Student: The target is a phage tail tape measure protein from Enterobacteriaceae, possibly just one domain of it: EYAQSTTELSRMSKRLNISTDDLQEWTYAASQFGIEQEAMADGMKELSMRTAEFIQDGKANADIFQALGLSAADVSKYKNNISGLFEVIQDRISKVQDAGKRQFLADALFGGGLADVGGEFFSQASAGLAALRQEARESGFI

The starting design is a 73-residue minibinder: MVTREEAIDAIERIAEENGWDLEELKEHGFSPDLDELDDQELKLIARHYARERRAAHGGRSNDDVLRLRAYLA

In silico complex, binder last:
């Protein structure tokens, strides 16, 4: 484990208000699809910003969340739980049948950095990603 | 205030201004014929092109970007 990576992980988890364990679980799962830690963390930050805008205004980004079937009330439940919000949104995106539309929606929420490399990741069934995250917990992945 | 037809015209002008081919929408799972989009799809596309136009122009908005933002409001 690199000291620089550990410091950066800690910094990112604090900014995202997510536990280091949760962030590591997601980065482990994403790594199985070739997604680097920085791309994943940046995507979560983008989601957090789009969500905060939506919750505060009720109108900002409404088109994106409505396309995923999520009301402001639905999203507000995750105000302090970015990991849970990411899971819900990833699940909704994975159910969109058209691969191009999945990438389009991911870009709108997570930014191009994650969306451009995350096509396979965003097609995964939620249960499959949950299994990978559990694998990280059980193996002591850091 | 900004109608669906006005939004479609603004999207088409933005695409023409920047040399973007609306056929690219097929790659995103949308009809390139904007008249065929339902209202929700059109709003997603309006957001996309308003954002792309600003990104291509140093963050600056033109009248068409403003029309699209009004349509989305």
């Amino acid at each position: 484990e690199y000291a620089q990576s550990t410091t950066e992980l800690s910094r990112m988890s604090k900014r995202l208000n997510i536990s280091t364990d949760d962030l590591q679980e997601w980065t482990y799962a994403a790594s199985q699809f070739g997604i680097e830690q920085e791309a994943m963390a940046d995507g979560m930050k983008e989601l957090s910003m789009r969500t905060a805008e939506f919750i505060q205004d009720g109108k900002a980004n409404a088109d994106i969340f409505q396309a995923l079937g999520l009301s402001a009330a639905d999203v507000s439940k995750y105000k302090n739980n970015i990991s849970g919000l990411f899971e819900v949104i990833q699940d909704r995106i994975s159910k969109v049948q058209d691969a191009g539309k999945r990438q389009f929606l991911a870009d709108a929420l997570f930014g191009g950095g994650l969306a451009d490399v995350g096509g396979e990741f965003f097609s995964q069934a939620s249960a499959g990603l949950a299994a990978l995250r559990q694998e990280a917990r059980e193996s002591g992945f850091i | 205030m900004v109608t669906r037809e006005e939004a479609i015209d603004a999207i088409e002008r933005i695409a023409e201004e920047n040399g973007w081919d609306l056929e690219e929408l097929k790659e995103h799972g949308f009809s390139p014929d904007l008249d065929e989009l339902d209202d929700q799809e059109l709003k997603l596309i309006a957001r996309h092109y308003a954002r792309e136009r600003r990104a291509a122009h140093g963050g600056r908005s033109n009248d068409d970007v403003l029309r699209l933002r009004a349509y989305l409001a």

Where do they meet?

Tutor: At a mostly helical site. On one side, binder Q40, L44 and R47 meet the target around N61, D63, I64 and A67. On the other, binder H28, F30, I45 and H48 gather around target F104, while binder E41 and R51 form salt bridges with target K101 and D107, respectively. However plausible, all these structures and binding effects are computed, not measured.

Student: Each round builds on the best design so far, the current lead. I can only afford replacements that improve binding. Does R47H qualify?

Tutor: It qualifies; predicted binding goes up. On the binder's third helix, R47 has a salt bridge to target D63 and a hydrogen bond to N61. Histidine instead hydrogen-bonds to D63 and rests against N61, D63 and I64. The compact ring may fit better, even though binder R51 and E52 now sit near like charges, target R50 and D107. R47H is carried forward.

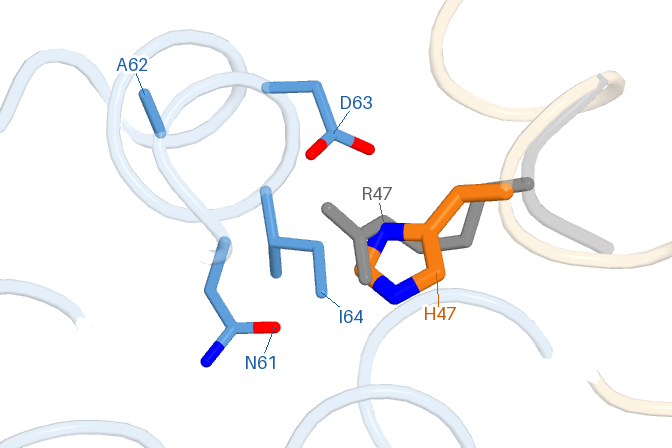
R47H beside target N61, A62, D63 and I64, with the old side chain gray, the new one orange and the target residues blue. Only one of the repeated predictions is pictured each time, with dashes for its possible hydrogen bonds; the discussion ignores those that don't recur across predictions.

Student: Would Q40L compromise the binder's hold?

Tutor: Yes, likely severely. In the current lead, Q40 lies on the third helix against target A67. Leucine seems a reasonable neighbor for alanine, yet the variant has no reliable bound arrangement, so the contacts cannot explain the loss.

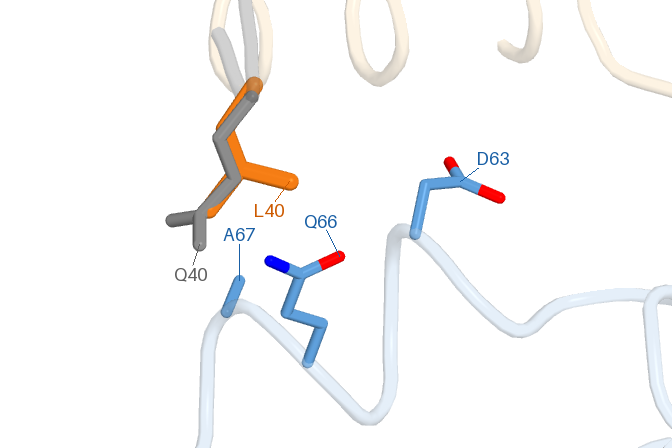
Q40L with target D63, Q66 and A67.

Student: What's the likely effect of H47K?

Tutor: A large predicted loss in binding. H47 hydrogen-bonds to target D63, but with lysine the binder cannot be placed with any certainty. Since arginine is tolerated here, positive charge alone seems insufficient; the flat, hydrogen-bonding groups of histidine and arginine may matter.

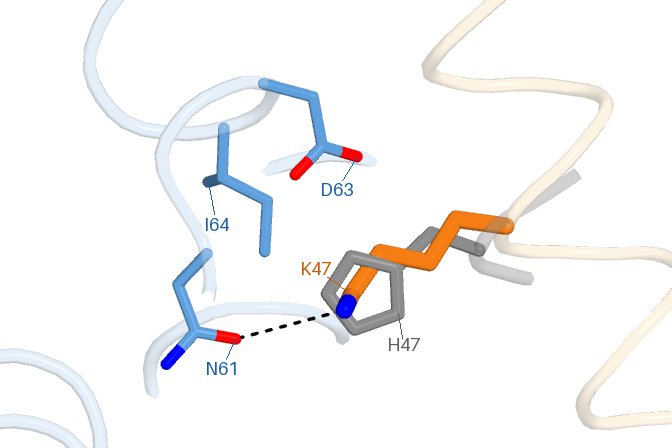
H47K with target N61, D63 and I64.

Student: Is H28L expected to enhance or reduce affinity?

Tutor: It is expected to reduce it. Both residues, on the binder's second helix, touch target F104 and make a backbone-to-backbone hydrogen bond with target K101. With those contacts unchanged, I can only infer that a ring suits F104 better than a branched chain does. H28 stays.

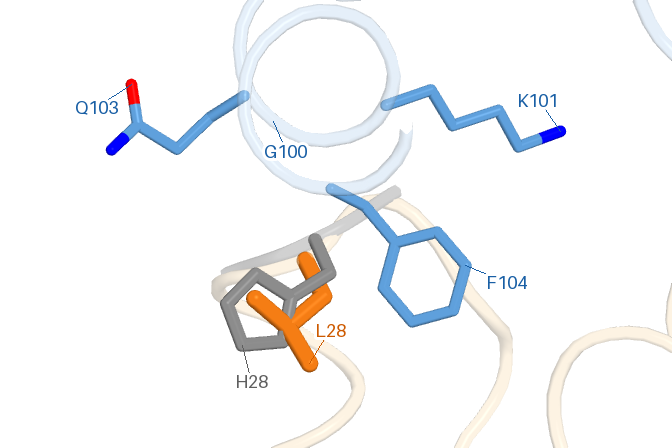
H28L with target G100, K101, Q103 and F104.

Student: Does E27D/F30D/K43R/A73G qualify as an improvement?

Tutor: It doesn't; predicted binding falls steeply, and no dependable complex emerges. Binder E27, K43 and A73 only graze the target, whereas F30, in a loop, leans on target K101 and F104. Putting a charge in place of that ring is the obvious suspect, but this round doesn't isolate it.

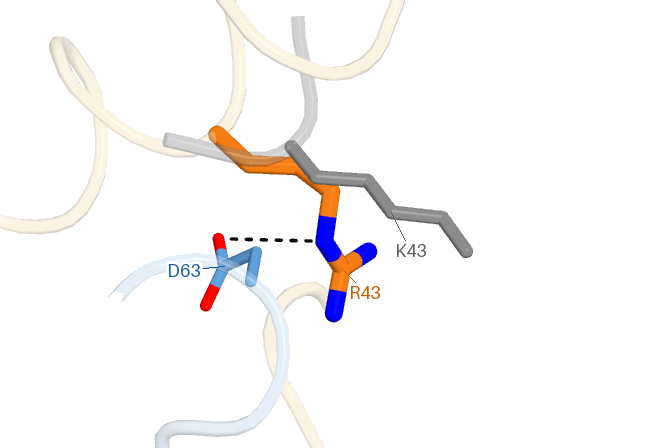
K43R with target D63.

Student: Would E27Q/G29N/K43L/R51E loosen the hold?

Tutor: Yes, it is predicted to loosen greatly, leaving the binder's position uncertain. Binder E27, G29 and K43 have only marginal contacts beforehand, while R51 pairs with target D107 and lies near target R50. Reversing that charge could matter, as could losing a flexible loop glycine, but the effects can't be separated.

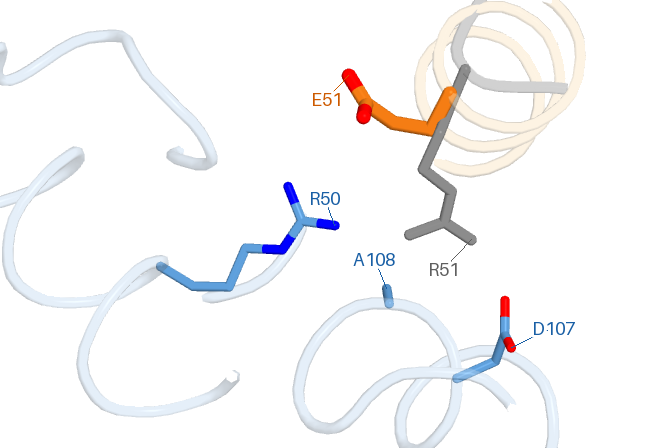
R51E with target R50, D107 and A108.

Student: What is L44T likely to do?

Tutor: It likely costs a great deal of binding. L44 reaches from the third helix to target D63, I64, A67 and L105, spanning both sides of the site. Threonine yields no convincing complex, probably because it is too short and polar to fill that space.

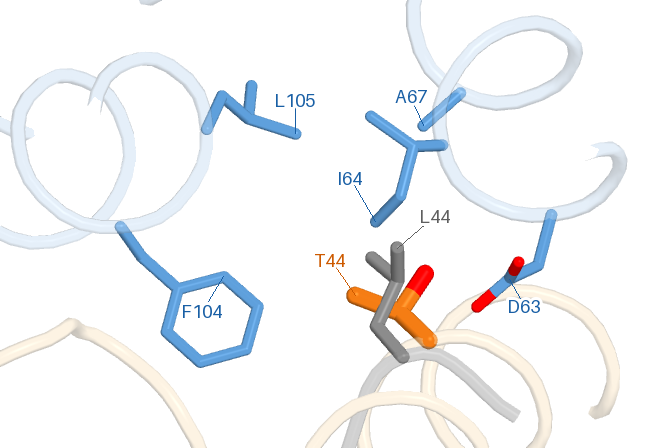
L44T with target D63, I64, A67, F104 and L105.

Student: Should I expect E24K/H28F/H47R/R53Y to raise or lower affinity?

Tutor: Expect it to lower affinity. Binder positions 24 and 53 make no lasting target contact before or after, and F28 keeps the contacts of H28. R47 regains its salt bridge to target D63, and the like-charge pairings disappear, which sounds favorable. Still, this undoes the first round's replacement, which may explain the loss, so phenylalanine can't be singled out.

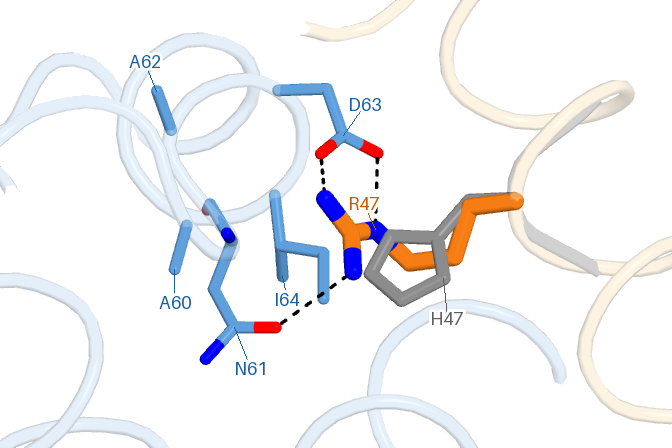
H47R with target A60, N61, A62, D63 and I64.

Student: Does L44Y earn a place in my budget?

Tutor: It doesn't; computed binding drops sharply. Leucine nestles against target I64 and A67, whereas tyrosine leaves the binder without a clear seat. Taken with threonine, this suggests a space that needs a medium-sized, nonpolar side chain.

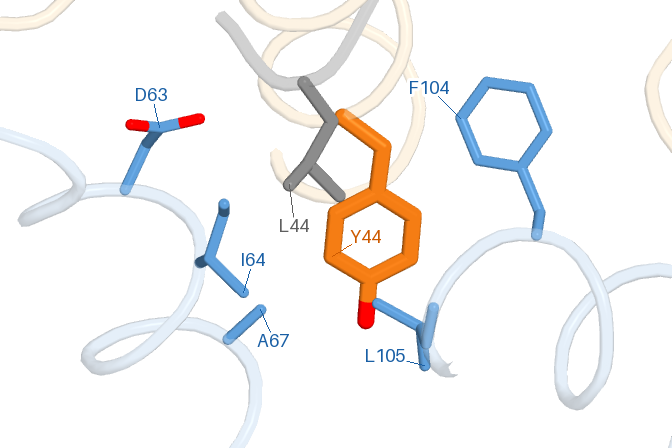
L44Y with target D63, I64, A67, F104 and L105.

Student: Would H28Y compromise the hold?

Tutor: Unlikely; the hold is predicted to tighten. Tyrosine keeps the backbone hydrogen bond to target K101 and the contact with F104, and elsewhere binder R51 gains a hydrogen bond to target N61. A larger ring may cover F104 better, although phenylalanine, tried only in combination, leaves that unconfirmed. H28Y joins R47H in the current lead.

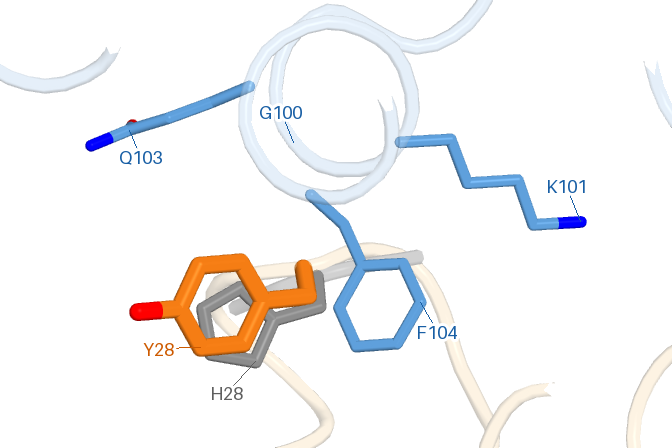
H28Y with target G100, K101, Q103 and F104.

Student: What's the likely effect of F30W/E41D/K43H/H47Y?

Tutor: Likely a heavy loss in binding, with no trustworthy placement. Binder K43 is peripheral, but F30 sits against target K101 and F104, E41 pairs with K101, and H47 hydrogen-bonds to D63. Bigger rings might crowd the interface and a shorter acid might not reach, though none can be blamed individually.

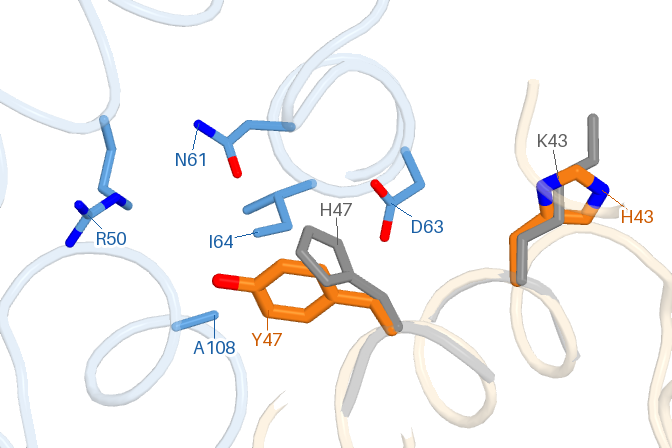
H47Y and K43H, overlaid on the earlier design's pose, with target R50, N61, D63, I64 and A108.

Student: Is Y28W/Q40L/R51E/L66R expected to be affinity-enhancing or affinity-reducing?

Tutor: Expected to be enhancing, and all four enter the current lead. W28 keeps the contacts with target K101 and F104. L40 touches target D63 and Q66 as well as A67, the partner of Q40. E51 gives up arginine's hydrogen bonds to target N61 and A108, but turns a likely repulsion from target R50 into a salt bridge. Position 66, on the binder's fourth helix, has no persistent contact either way.

Notice that Q40L fares badly alone in an earlier lead, and R51E belongs to an earlier losing combination. Context seems to matter, and no single replacement gets the credit.

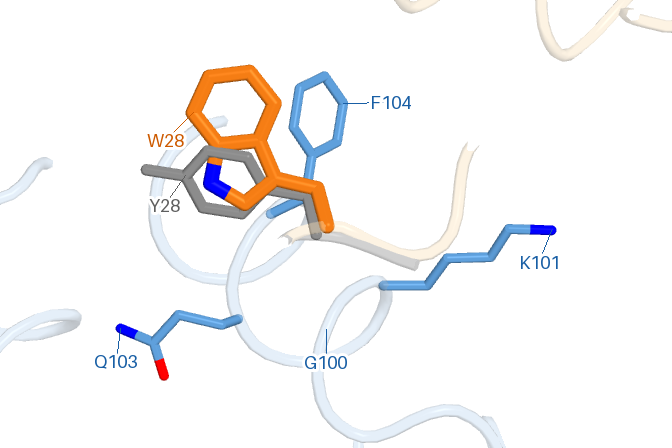
Y28W with target G100, K101, Q103 and F104.

Student: Does A55K qualify as a gain?

Tutor: It doesn't; predicted binding is about flat. Although this position is on the third helix, neither alanine nor lysine steadily engages the target, so the added charge presumably has little to act on. A55 stays.

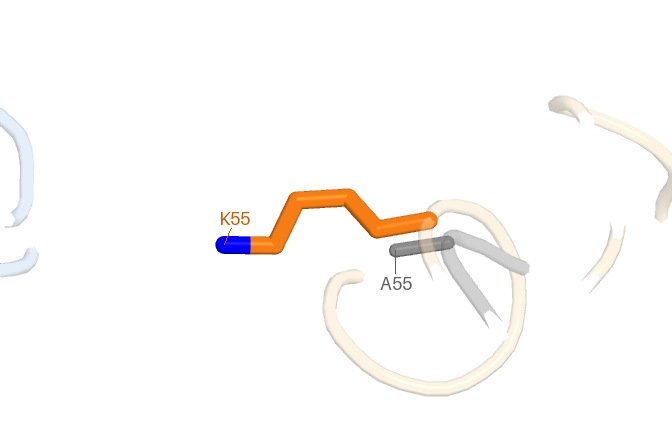
A55K, with no target residue near enough to draw.

Student: Would E27G weaken the hold?

Tutor: Unlikely; the modelled hold stays about the same. Glutamate and glycine both just brush target G100 from the second helix. Binder H47 gains a hydrogen bond to target N61 without evident benefit, and the current lead keeps E27.

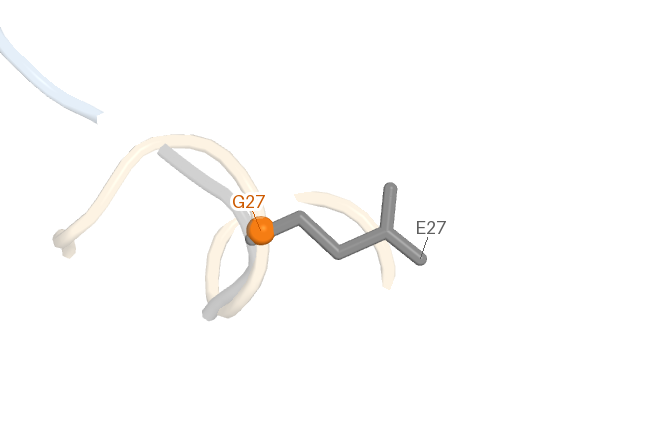
E27G, with no target residue near enough to draw.

Student: What should I expect from L40Y/L44Y/I45K/E51P?

Tutor: A large predicted loss in binding, with no well-defined complex. Binder L40 and L44 cover the patch around target A67, I45 touches target F104, and E51 pairs with target R50. The variant adds bulk, puts charge at a nonpolar contact and swaps the salt bridge for a helix-disrupting proline. Any could contribute, and L44Y is already damaging alone.

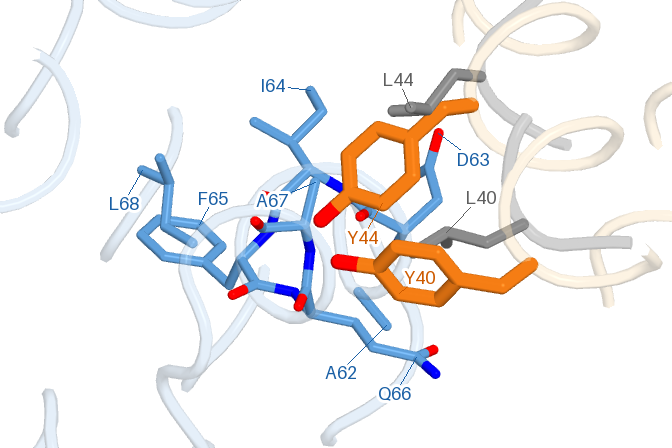
L44Y and L40Y, overlaid on the earlier design's pose, with target residues A62 through L68.

Student: Is F30P expected to enhance or reduce affinity?

Tutor: It is expected to reduce it greatly. The F30 ring lies against target K101 and F104, and with proline no credible binding arrangement remains. Proline removes that aromatic surface and may also distort the loop.

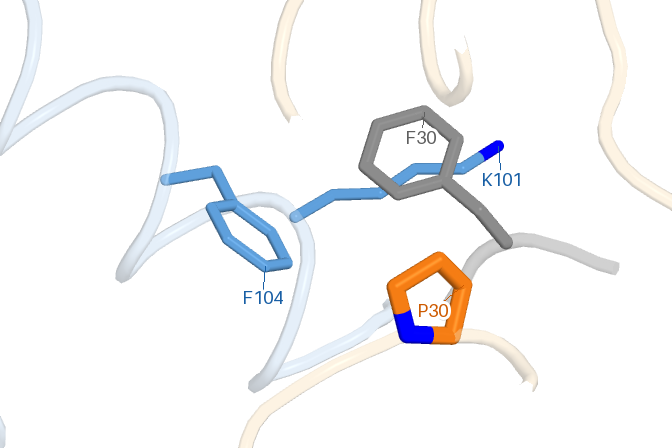
F30P with target K101 and F104.

Student: Which design comes out best overall?

Tutor: The one carrying H28W/Q40L/R47H/R51E/L66R, with a confidently modelled interface and far better predicted binding than the start: MVTREEAIDAIERIAEENGWDLEELKEWGFSPDLDELDDLELKLIAHHYAEERRAAHGGRSNDDVRRLRAYLA

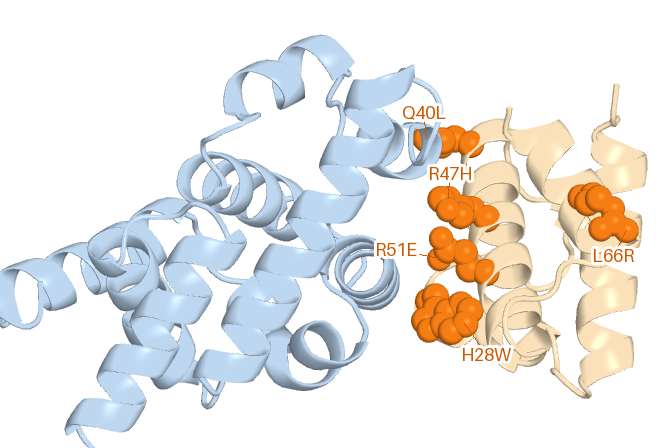
The whole final complex, with the target pale blue, the binder pale orange and the side chains that differ from the start as orange spheres.

Student: So what does this target want from a binder?

Tutor: The predictions favor a largely aromatic and nonpolar cluster around target F104, made of a large ring at binder position 28 together with F30, I45 and H48. Target K101 takes a backbone hydrogen bond from binder position 28 and a salt bridge from E41.

Against target D63, I64 and A67, they favor leucine at binder position 44 and a compact, hydrogen-bonding histidine at 47. Leucine at 40 and glutamate at 51, facing target R50, are supported only alongside W28 and R66.

They argue against leucine at binder position 28, proline at 30, threonine or tyrosine at 44, and lysine at 47, and suggest little to gain at fringe positions such as 27 and 55.